Substitutions in a nanobody against phosphoribosylpyrophosphate synthetase

Target, phosphoribosylpyrophosphate synthetase from Pontibacter: MPSYSTLQEAIAALREQGFTHTFIIQNKQIFCPDREQTINPEQLTLLERHPIADPQLGQRELYGFRTHDGALALMTNTYAEYEPEVFENIFSRCVHHTTRRA

Starting nanobody, numbered sequentially along the chain: QVQLVESGGGSAQPGGSLRLSCAVSGSLSGLQFVGWFRQAPGKQRELVARISAYDGTTNYADSVKGRFTISRDNGWNTVYLQSNSLKPEDSAVYYCNVLRFDRQLLILANYWGQGTQVTVSS

Structure prediction before any mutation:
Amino acid sequence: MPSYSTLQEAIAALREQGFTHTFIIQNKQIFCPDREQTINPEQLTLLERHPIADPQLGQRELYGFRTHDGALALMTNTYAEYEPEVFENIFSRCVHHTTRRA
Amino acid sequence: QVQLVESGGGSAQPGGSLRLSCAVSGSLSGLQFVGWFRQAPGKQRELVARISAYDGTTNYADSVKGRFTISRDNGWNTVYLQSNSLKPEDSAVYYCNVLRFDRQLLILANYWGQGTQVTVSS
Repeated sequence: MPSYSTLQEAIAALREQGFTHTFIIQNKQIFCPDREQTINPEQLTLLERHPIADPQLGQRELYGFRTHDGALALMTNTYAEYEPEVFENIFSRCVHHTTRRA
Repeated sequence: QVQLVESGGGSAQPGGSLRLSCAVSGSLSGLQFVGWFRQAPGKQRELVARISAYDGTTNYADSVKGRFTISRDNGWNTVYLQSNSLKPEDSAVYYCNVLRFDRQLLILANYWGQGTQVTVSS
């Protein structure tokens, strides 16, 4: 499993793997600026989860999501610092979706 | 980059008022919140008030609710803190703060002013 020493390194690696979209949290919802659309967390699949001990930014976590229609997007746990209850509500709805039934 | 310059600090007596201003210049793309924090000697910096760039929603620390009001001009070039019914425990350095989303690092980045001293006599 890849281990990244900086957040920037992890982001660059996942962008190279096709995670070209960005998710932000805005008005208690996931928003994708690339599509100018609000995203339903329950329609996302979490594909990547990378904890990073960044020398400059501290402990961070990078998430790679796939949308229902196949787009790949990145988000970090940055919002947990500023709106922890909003972040936890949204993130828990993202991770309840499991595809491991094979 | 964002540059923040506070003004309006000074001395007040208990029950008095001060109006703090923050001149905001630079790029406002990705702006999430603008706010005021304060730090008294020997204490951690604490949130006083913030206002959402998305919808204007305000949040206040419990210690200032009903006494302090955050506001801004239409262009977000000036942010204000109207500080009424001042108490000695309001004495602190007050910092203007901007929180912007950094699309390269996918984090919220803080920008801080140099601070303005508020001193309420005991």

Every structure and effect described here was computed, and none rests on a binding measurement.

1. The first candidate carried Y54->W in CDR2 and L105->F in CDR3. These nanobody residues had rested against target Q26 and Q8, respectively. The pair was predicted to be tolerated, without gain, so the starting nanobody remained the working design. Both larger side chains kept the same partners, suggesting that extra bulk found little more to touch.

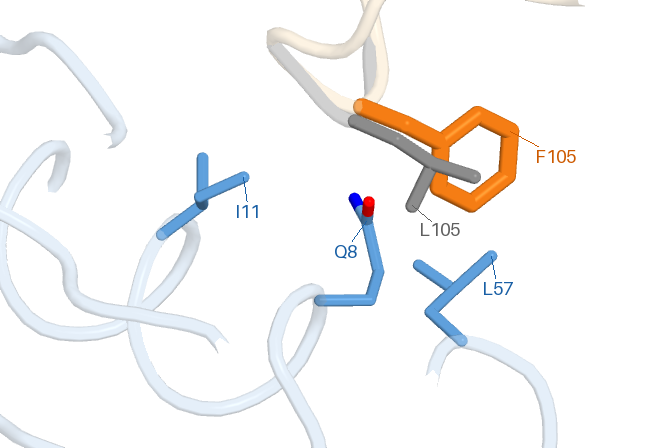
L105->F near target Q8, I11 and L57, with the old side chain gray, the new one orange and target residues blue. Here and below, any dashes link polar atoms that lie close in one sampled model; the description keeps to bonds found in a majority of the models.

2. L106->I and L108->R altered CDR3. L106 had contacted target I11, L74 and T76, and L108 had contacted T78, Y79 and Y82; their backbones hydrogen-bonded to T76 and T78, respectively. Predicted affinity was far lower, and the nanobody could not be placed reliably. Branching near the backbone at 106, or a charge at 108, may have disturbed this closely fitted stretch.

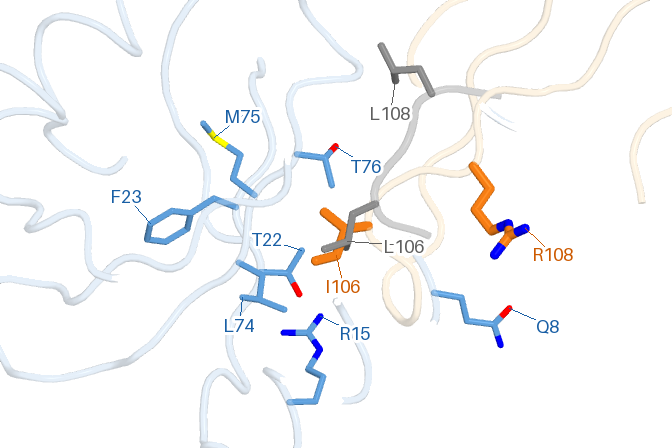
L106->I and L108->R with target R15, T22, L74 and T76.

3. F101->M replaced a ring lying on target T22 and I24, while I107->W enlarged a side chain touching target L57 and T78. Together they were predicted to be severely damaging, leaving no dependable model of the complex. Flexible methionine might have covered the target's strand less well than a flat ring, although this candidate could not separate the two effects.

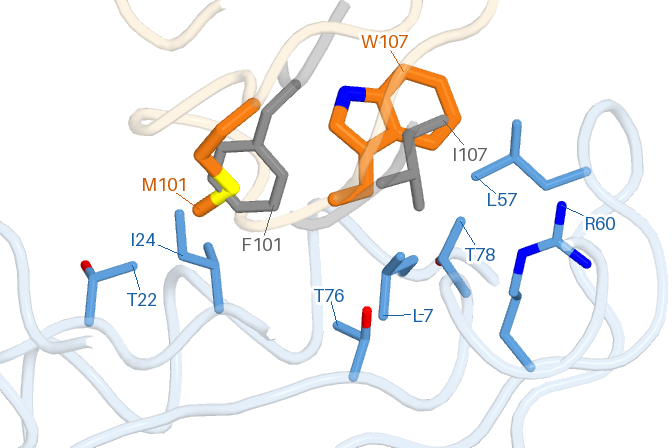
I107->W and F101->M with target T22, I24, L57 and T78.

4. D55->N removed a charge that grazed target N27, and L105->G removed the side chain lying against target Q8. Predicted affinity fell sharply, and the binding arrangement became uncertain. Glycine may have loosened CDR3, or the lost charge may have mattered.

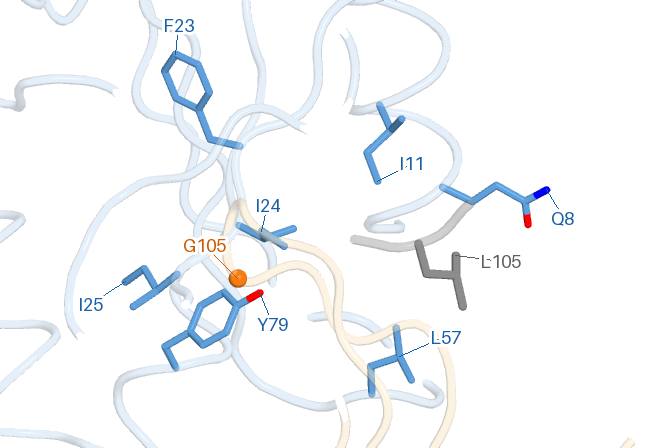
L105->G, overlaid on the earlier pose, with target Q8, I11 and L57.

5. L105->I came with L108->S, changing the residues on target Q8 and on target T78, Y79 and Y82. Predicted affinity was essentially unchanged, and neither substitution was kept. I105 also reached L57, and S108 made backbone hydrogen bonds to T78 and Y82. Nanobody I107 lost its packing, but Q32, F33 and S52 gained contacts at target I24 and Q26, perhaps in compensation.

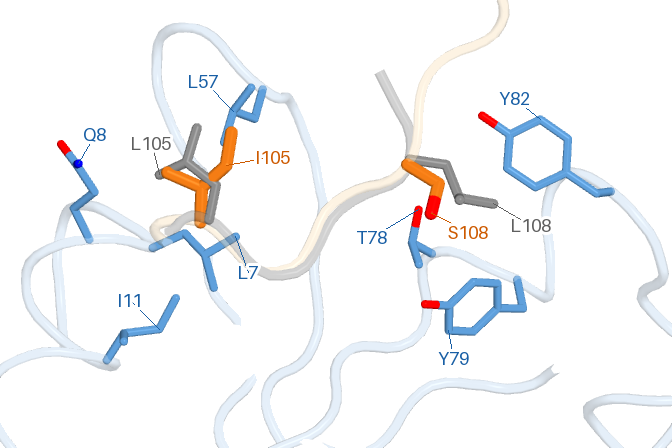
L105->I and L108->S with target Q8, L57, T78, Y79 and Y82.

6. S52->N changed a CDR2 residue with no stable partner, and I107->W again replaced the residue on target L57 and T78. The combination was predicted to be advantageous and became the working design. N52 hydrogen-bonded to target E83, while W107 spread across R60, T76, N77 and T78. Nanobody F33 also settled on target Y82 and E83, and D55 formed a salt bridge with K28. Since tryptophan was acceptable here, F101->M became the likelier cause of the loss in candidate 3.

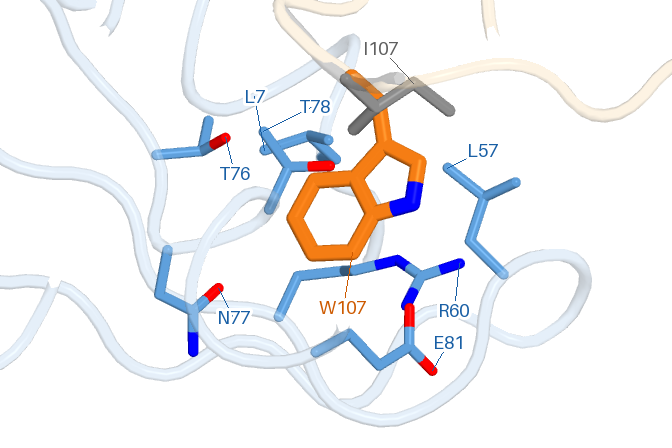
I107->W with target L57, R60, T76, N77 and T78.

7. L99->F and N110->T both concerned target Y82, which L99 had leaned on and N110 only brushed. The prediction was for much lower affinity. Those contacts persisted, but nanobody D55 lost its salt bridge to K28 and L108 its packing on T78. The larger ring may have displaced neighboring parts of the interface.

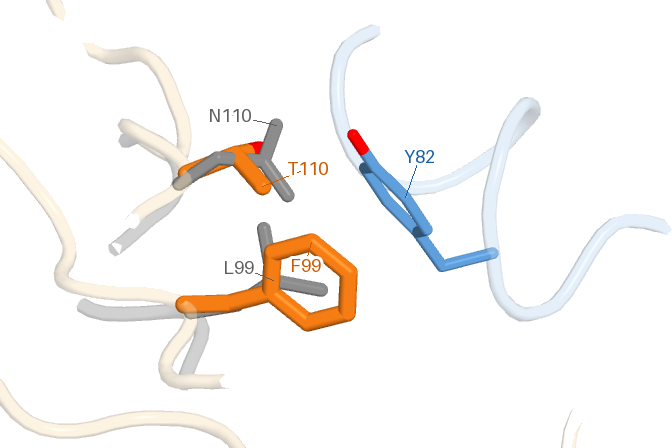
L99->F and N110->T beside target Y82.

8. N52->R replaced the hydrogen-bond partner of target E83, and Q104->W enlarged a residue at the fringe of target I11. This candidate was predicted to be highly damaging and yielded no trustworthy placement. Arginine could in principle pair with E83, but its length or the nearby positive charge of target K28 may have interfered, as might the bulky tryptophan.

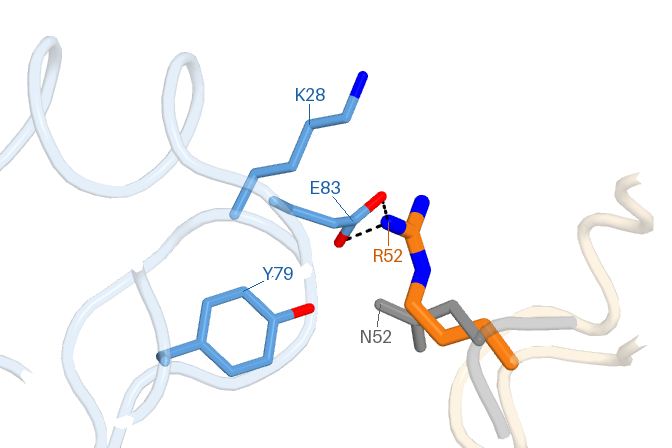
N52->R with target K28, Y79 and E83.

9. N52->D and F101->I changed the residues bonded to target E83 and resting on target T22 and I24. Predicted affinity dropped steeply, with no well-defined complex. Aspartate would face a like charge at E83, and isoleucine lacks a broad aromatic face, so either was a plausible cause.

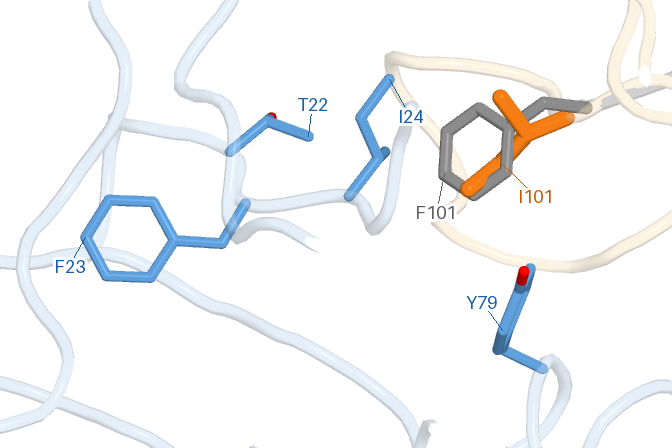
F101->I with target T22, F23 and I24.

10. F101->I was next paired with Y54->R. F101 had covered target T22 and I24, while Y54 had both touched and hydrogen-bonded to target Q26. The predicted damage was again large, and the nanobody's position was unresolved. Suspicion of the change at 101 grew, though arginine near target K28 could also have contributed.

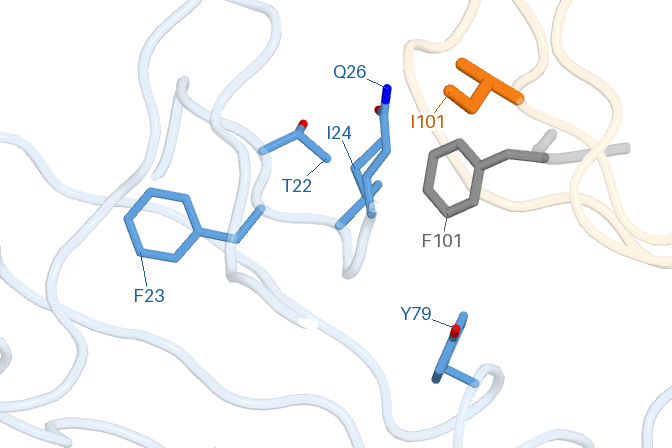
F101->I with target T22, I24 and Q26.

11. R50->K shortened a residue that by then only skimmed target Y82, and Y54->L removed the ring and hydroxyl at target Q26. Predicted affinity was lower. The nanobody shifted: K50 engaged Y82 and formed a salt bridge with E83, framework F37 and L47 met Y82, and L54 merely grazed N27. These gains apparently did not repay the lost contacts, including the bonds from nanobody N52 to E83 and D55 to K28.

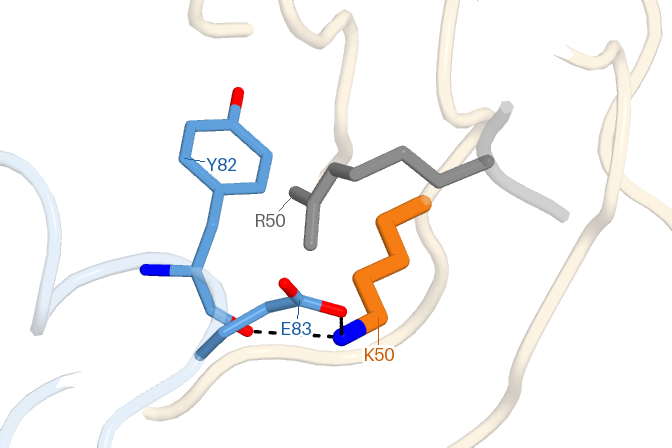
R50->K with target Y82 and E83.

12. R50->Q and N52->T altered the light contact with target Y82 and the hydrogen bond to target E83. They were predicted to be very damaging. Neither new residue held a steady contact, and nanobody F33 came away from Y82 and E83. Threonine was probably too short to replace asparagine.

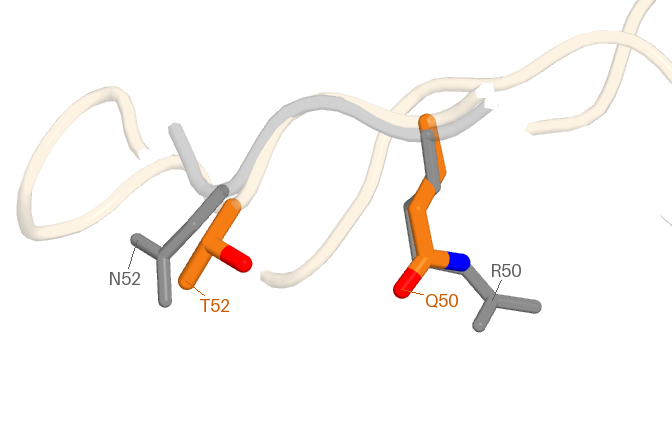
N52->T and R50->Q, with the earlier nanobody overlaid on the new pose and no target residue close enough to draw.

13. R103->L replaced a residue that lay on target P33 and formed a salt bridge with D34; L105->I changed the neighbor of target Q8. Lower affinity was predicted. I105 still touched Q8, but L103 had only glancing contacts with T22 and P33, and nanobody F101 left T22. Because I105 had been tolerated in candidate 5, losing the positive charge at 103 was the more likely explanation.

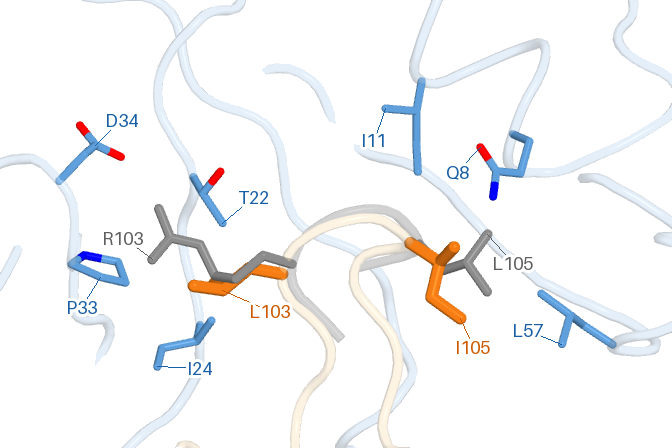
L105->I and R103->L with target Q8, T22, P33 and D34.

14. N52->Q and Y54->D replaced the hydrogen-bond partners of target E83 and Q26. The pair was predicted to be tolerated, with no clear benefit, and the working design stayed as it was. Q52 hydrogen-bonded to target Y79 while touching E83, and D54 bonded to the backbone of N27. New polar contacts seemed to stand in for the old, so a ring at 54 appeared dispensable.

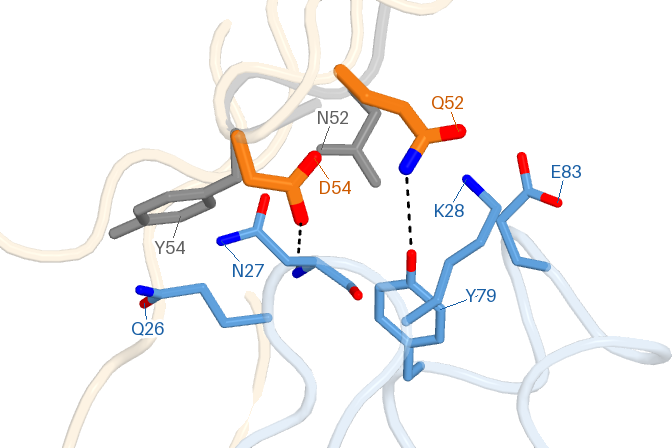
Y54->D and N52->Q with target Q26, N27, Y79 and E83.

15. R50->A trimmed the long side chain at the edge of target Y82, and R103->K changed the partner of target P33 and D34. Predicted affinity was far higher, and this became the working design. The nanobody shifted, bringing framework F37 and L47 onto Y82 and Y54 onto N27. A50 only brushed Y82, while K103 had no lasting contact, so the D34 salt bridge was not essential. Alanine plausibly made room for Y82, though neither substitution was tested alone.

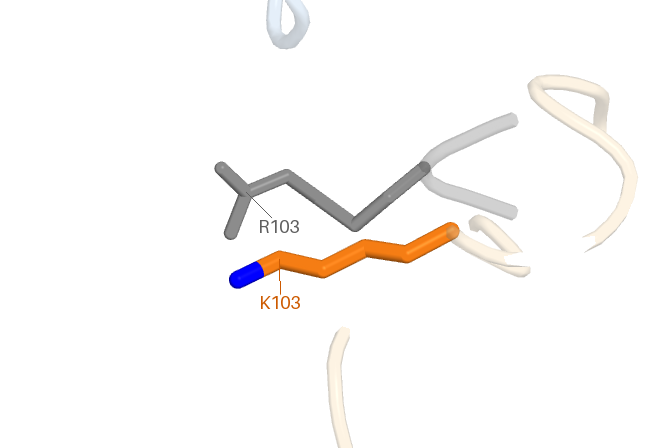
R103->K, with the earlier nanobody overlaid on the new pose and no target residue close enough to draw.

16. Y54->R and L99->S replaced residues lying on target Q26 and N27 and on target T78 and Y82. A large loss of affinity was predicted. R54 hydrogen-bonded to Q26, but S99 retained only Y82, and nanobody L106 left target D34. Reduced nonpolar packing at 99, or a positive charge near target K28, could have accounted for it.

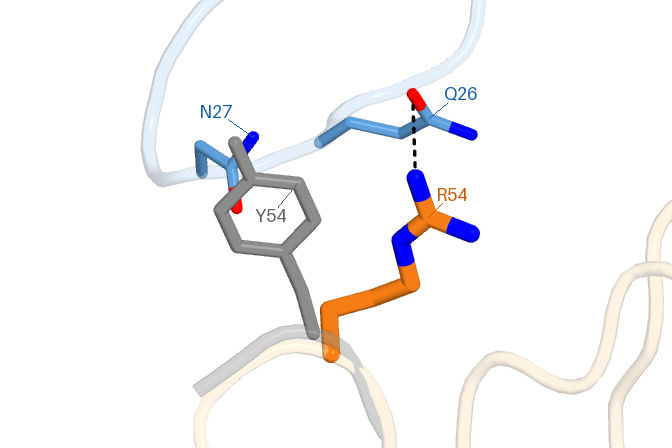
Y54->R with target Q26 and N27.

17. A50->R restored arginine where alanine had grazed target Y82, and T57->E added a charge where threonine had grazed target E83. The result was predicted to be strongly damaging. E57 formed a salt bridge with target K28 but sat close to the negative E83. The nanobody shifted, and its F37 and L47 lost Y82, consistent with crowding by arginine, although repulsion may have shared the blame.

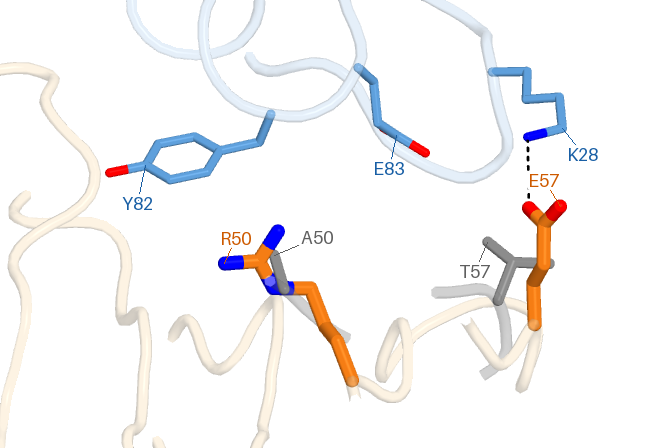
T57->E and A50->R with target K28, Y82 and E83.

18. L99->F changed the residue on target T78 and Y82, and F101->K the ring now lying on target I24 and P33. Predicted affinity was much lower. F99 kept both partners, while K101 touched I24 and hydrogen-bonded to Q26. Nanobody L106 gained other packing but lost its backbone bonds to target R15 and T22, suggesting that CDR3 had been pushed out of its preferred fit.

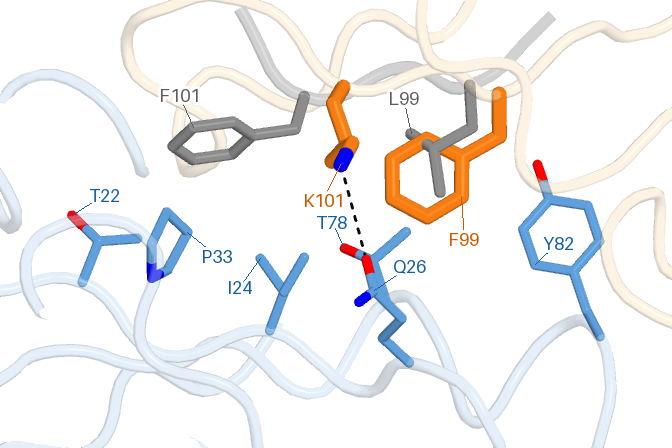
F101->K and L99->F with target I24, Q26, P33, T78 and Y82.

The best design overall was candidate 15, which carried R50->A, S52->N, R103->K and I107->W. Its predicted affinity was far above that of the starting nanobody, and its interface was modelled with confidence.

Final sequence: QVQLVESGGGSAQPGGSLRLSCAVSGSLSGLQFVGWFRQAPGKQRELVAAINAYDGTTNYADSVKGRFTISRDNGWNTVYLQSNSLKPEDSAVYYCNVLRFDKQLLWLANYWGQGTQVTVSS

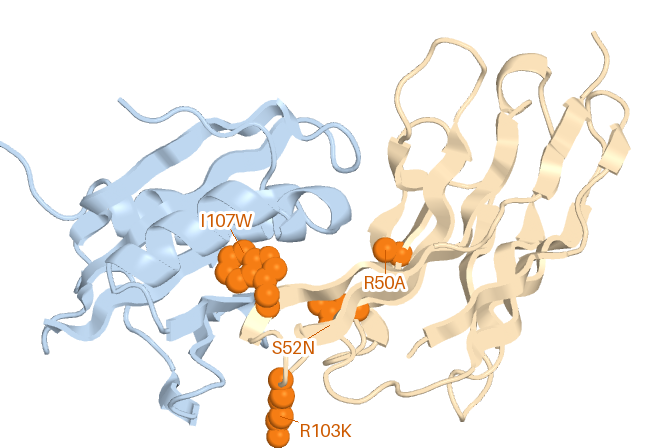
The final complex, with the target pale blue, the nanobody pale orange and side chains that differ from the start as orange spheres.

The predictions favored a binder that enclosed target Y82. Nanobody F33, F37, L47 and L99 supplied nonpolar surfaces, N97 and N110 hydrogen-bonded to it, and N59 bonded to its backbone. A small residue at 50 appeared to suit this arrangement. Nearby, the predictions favored a neutral amide at 52 beside target E83 and an acidic D55 opposite K28. Position 54, by target Q26 and N27, accepted tyrosine, tryptophan or aspartate.

In CDR3, the favored design placed a large aromatic, W107, against target I11, T22, L62, L74, M75 and T76. F101 and L108 covered target I24, and the backbone of L106 bonded to R15 and T22. Every candidate that replaced F101 or L99 had much lower predicted affinity, though each carried a second substitution. With the same caveat, the predictions argued against long side chains at 50, charged residues or threonine at 52, arginine or leucine at 54, glutamate at 57, leucine at 103 and glycine at 105.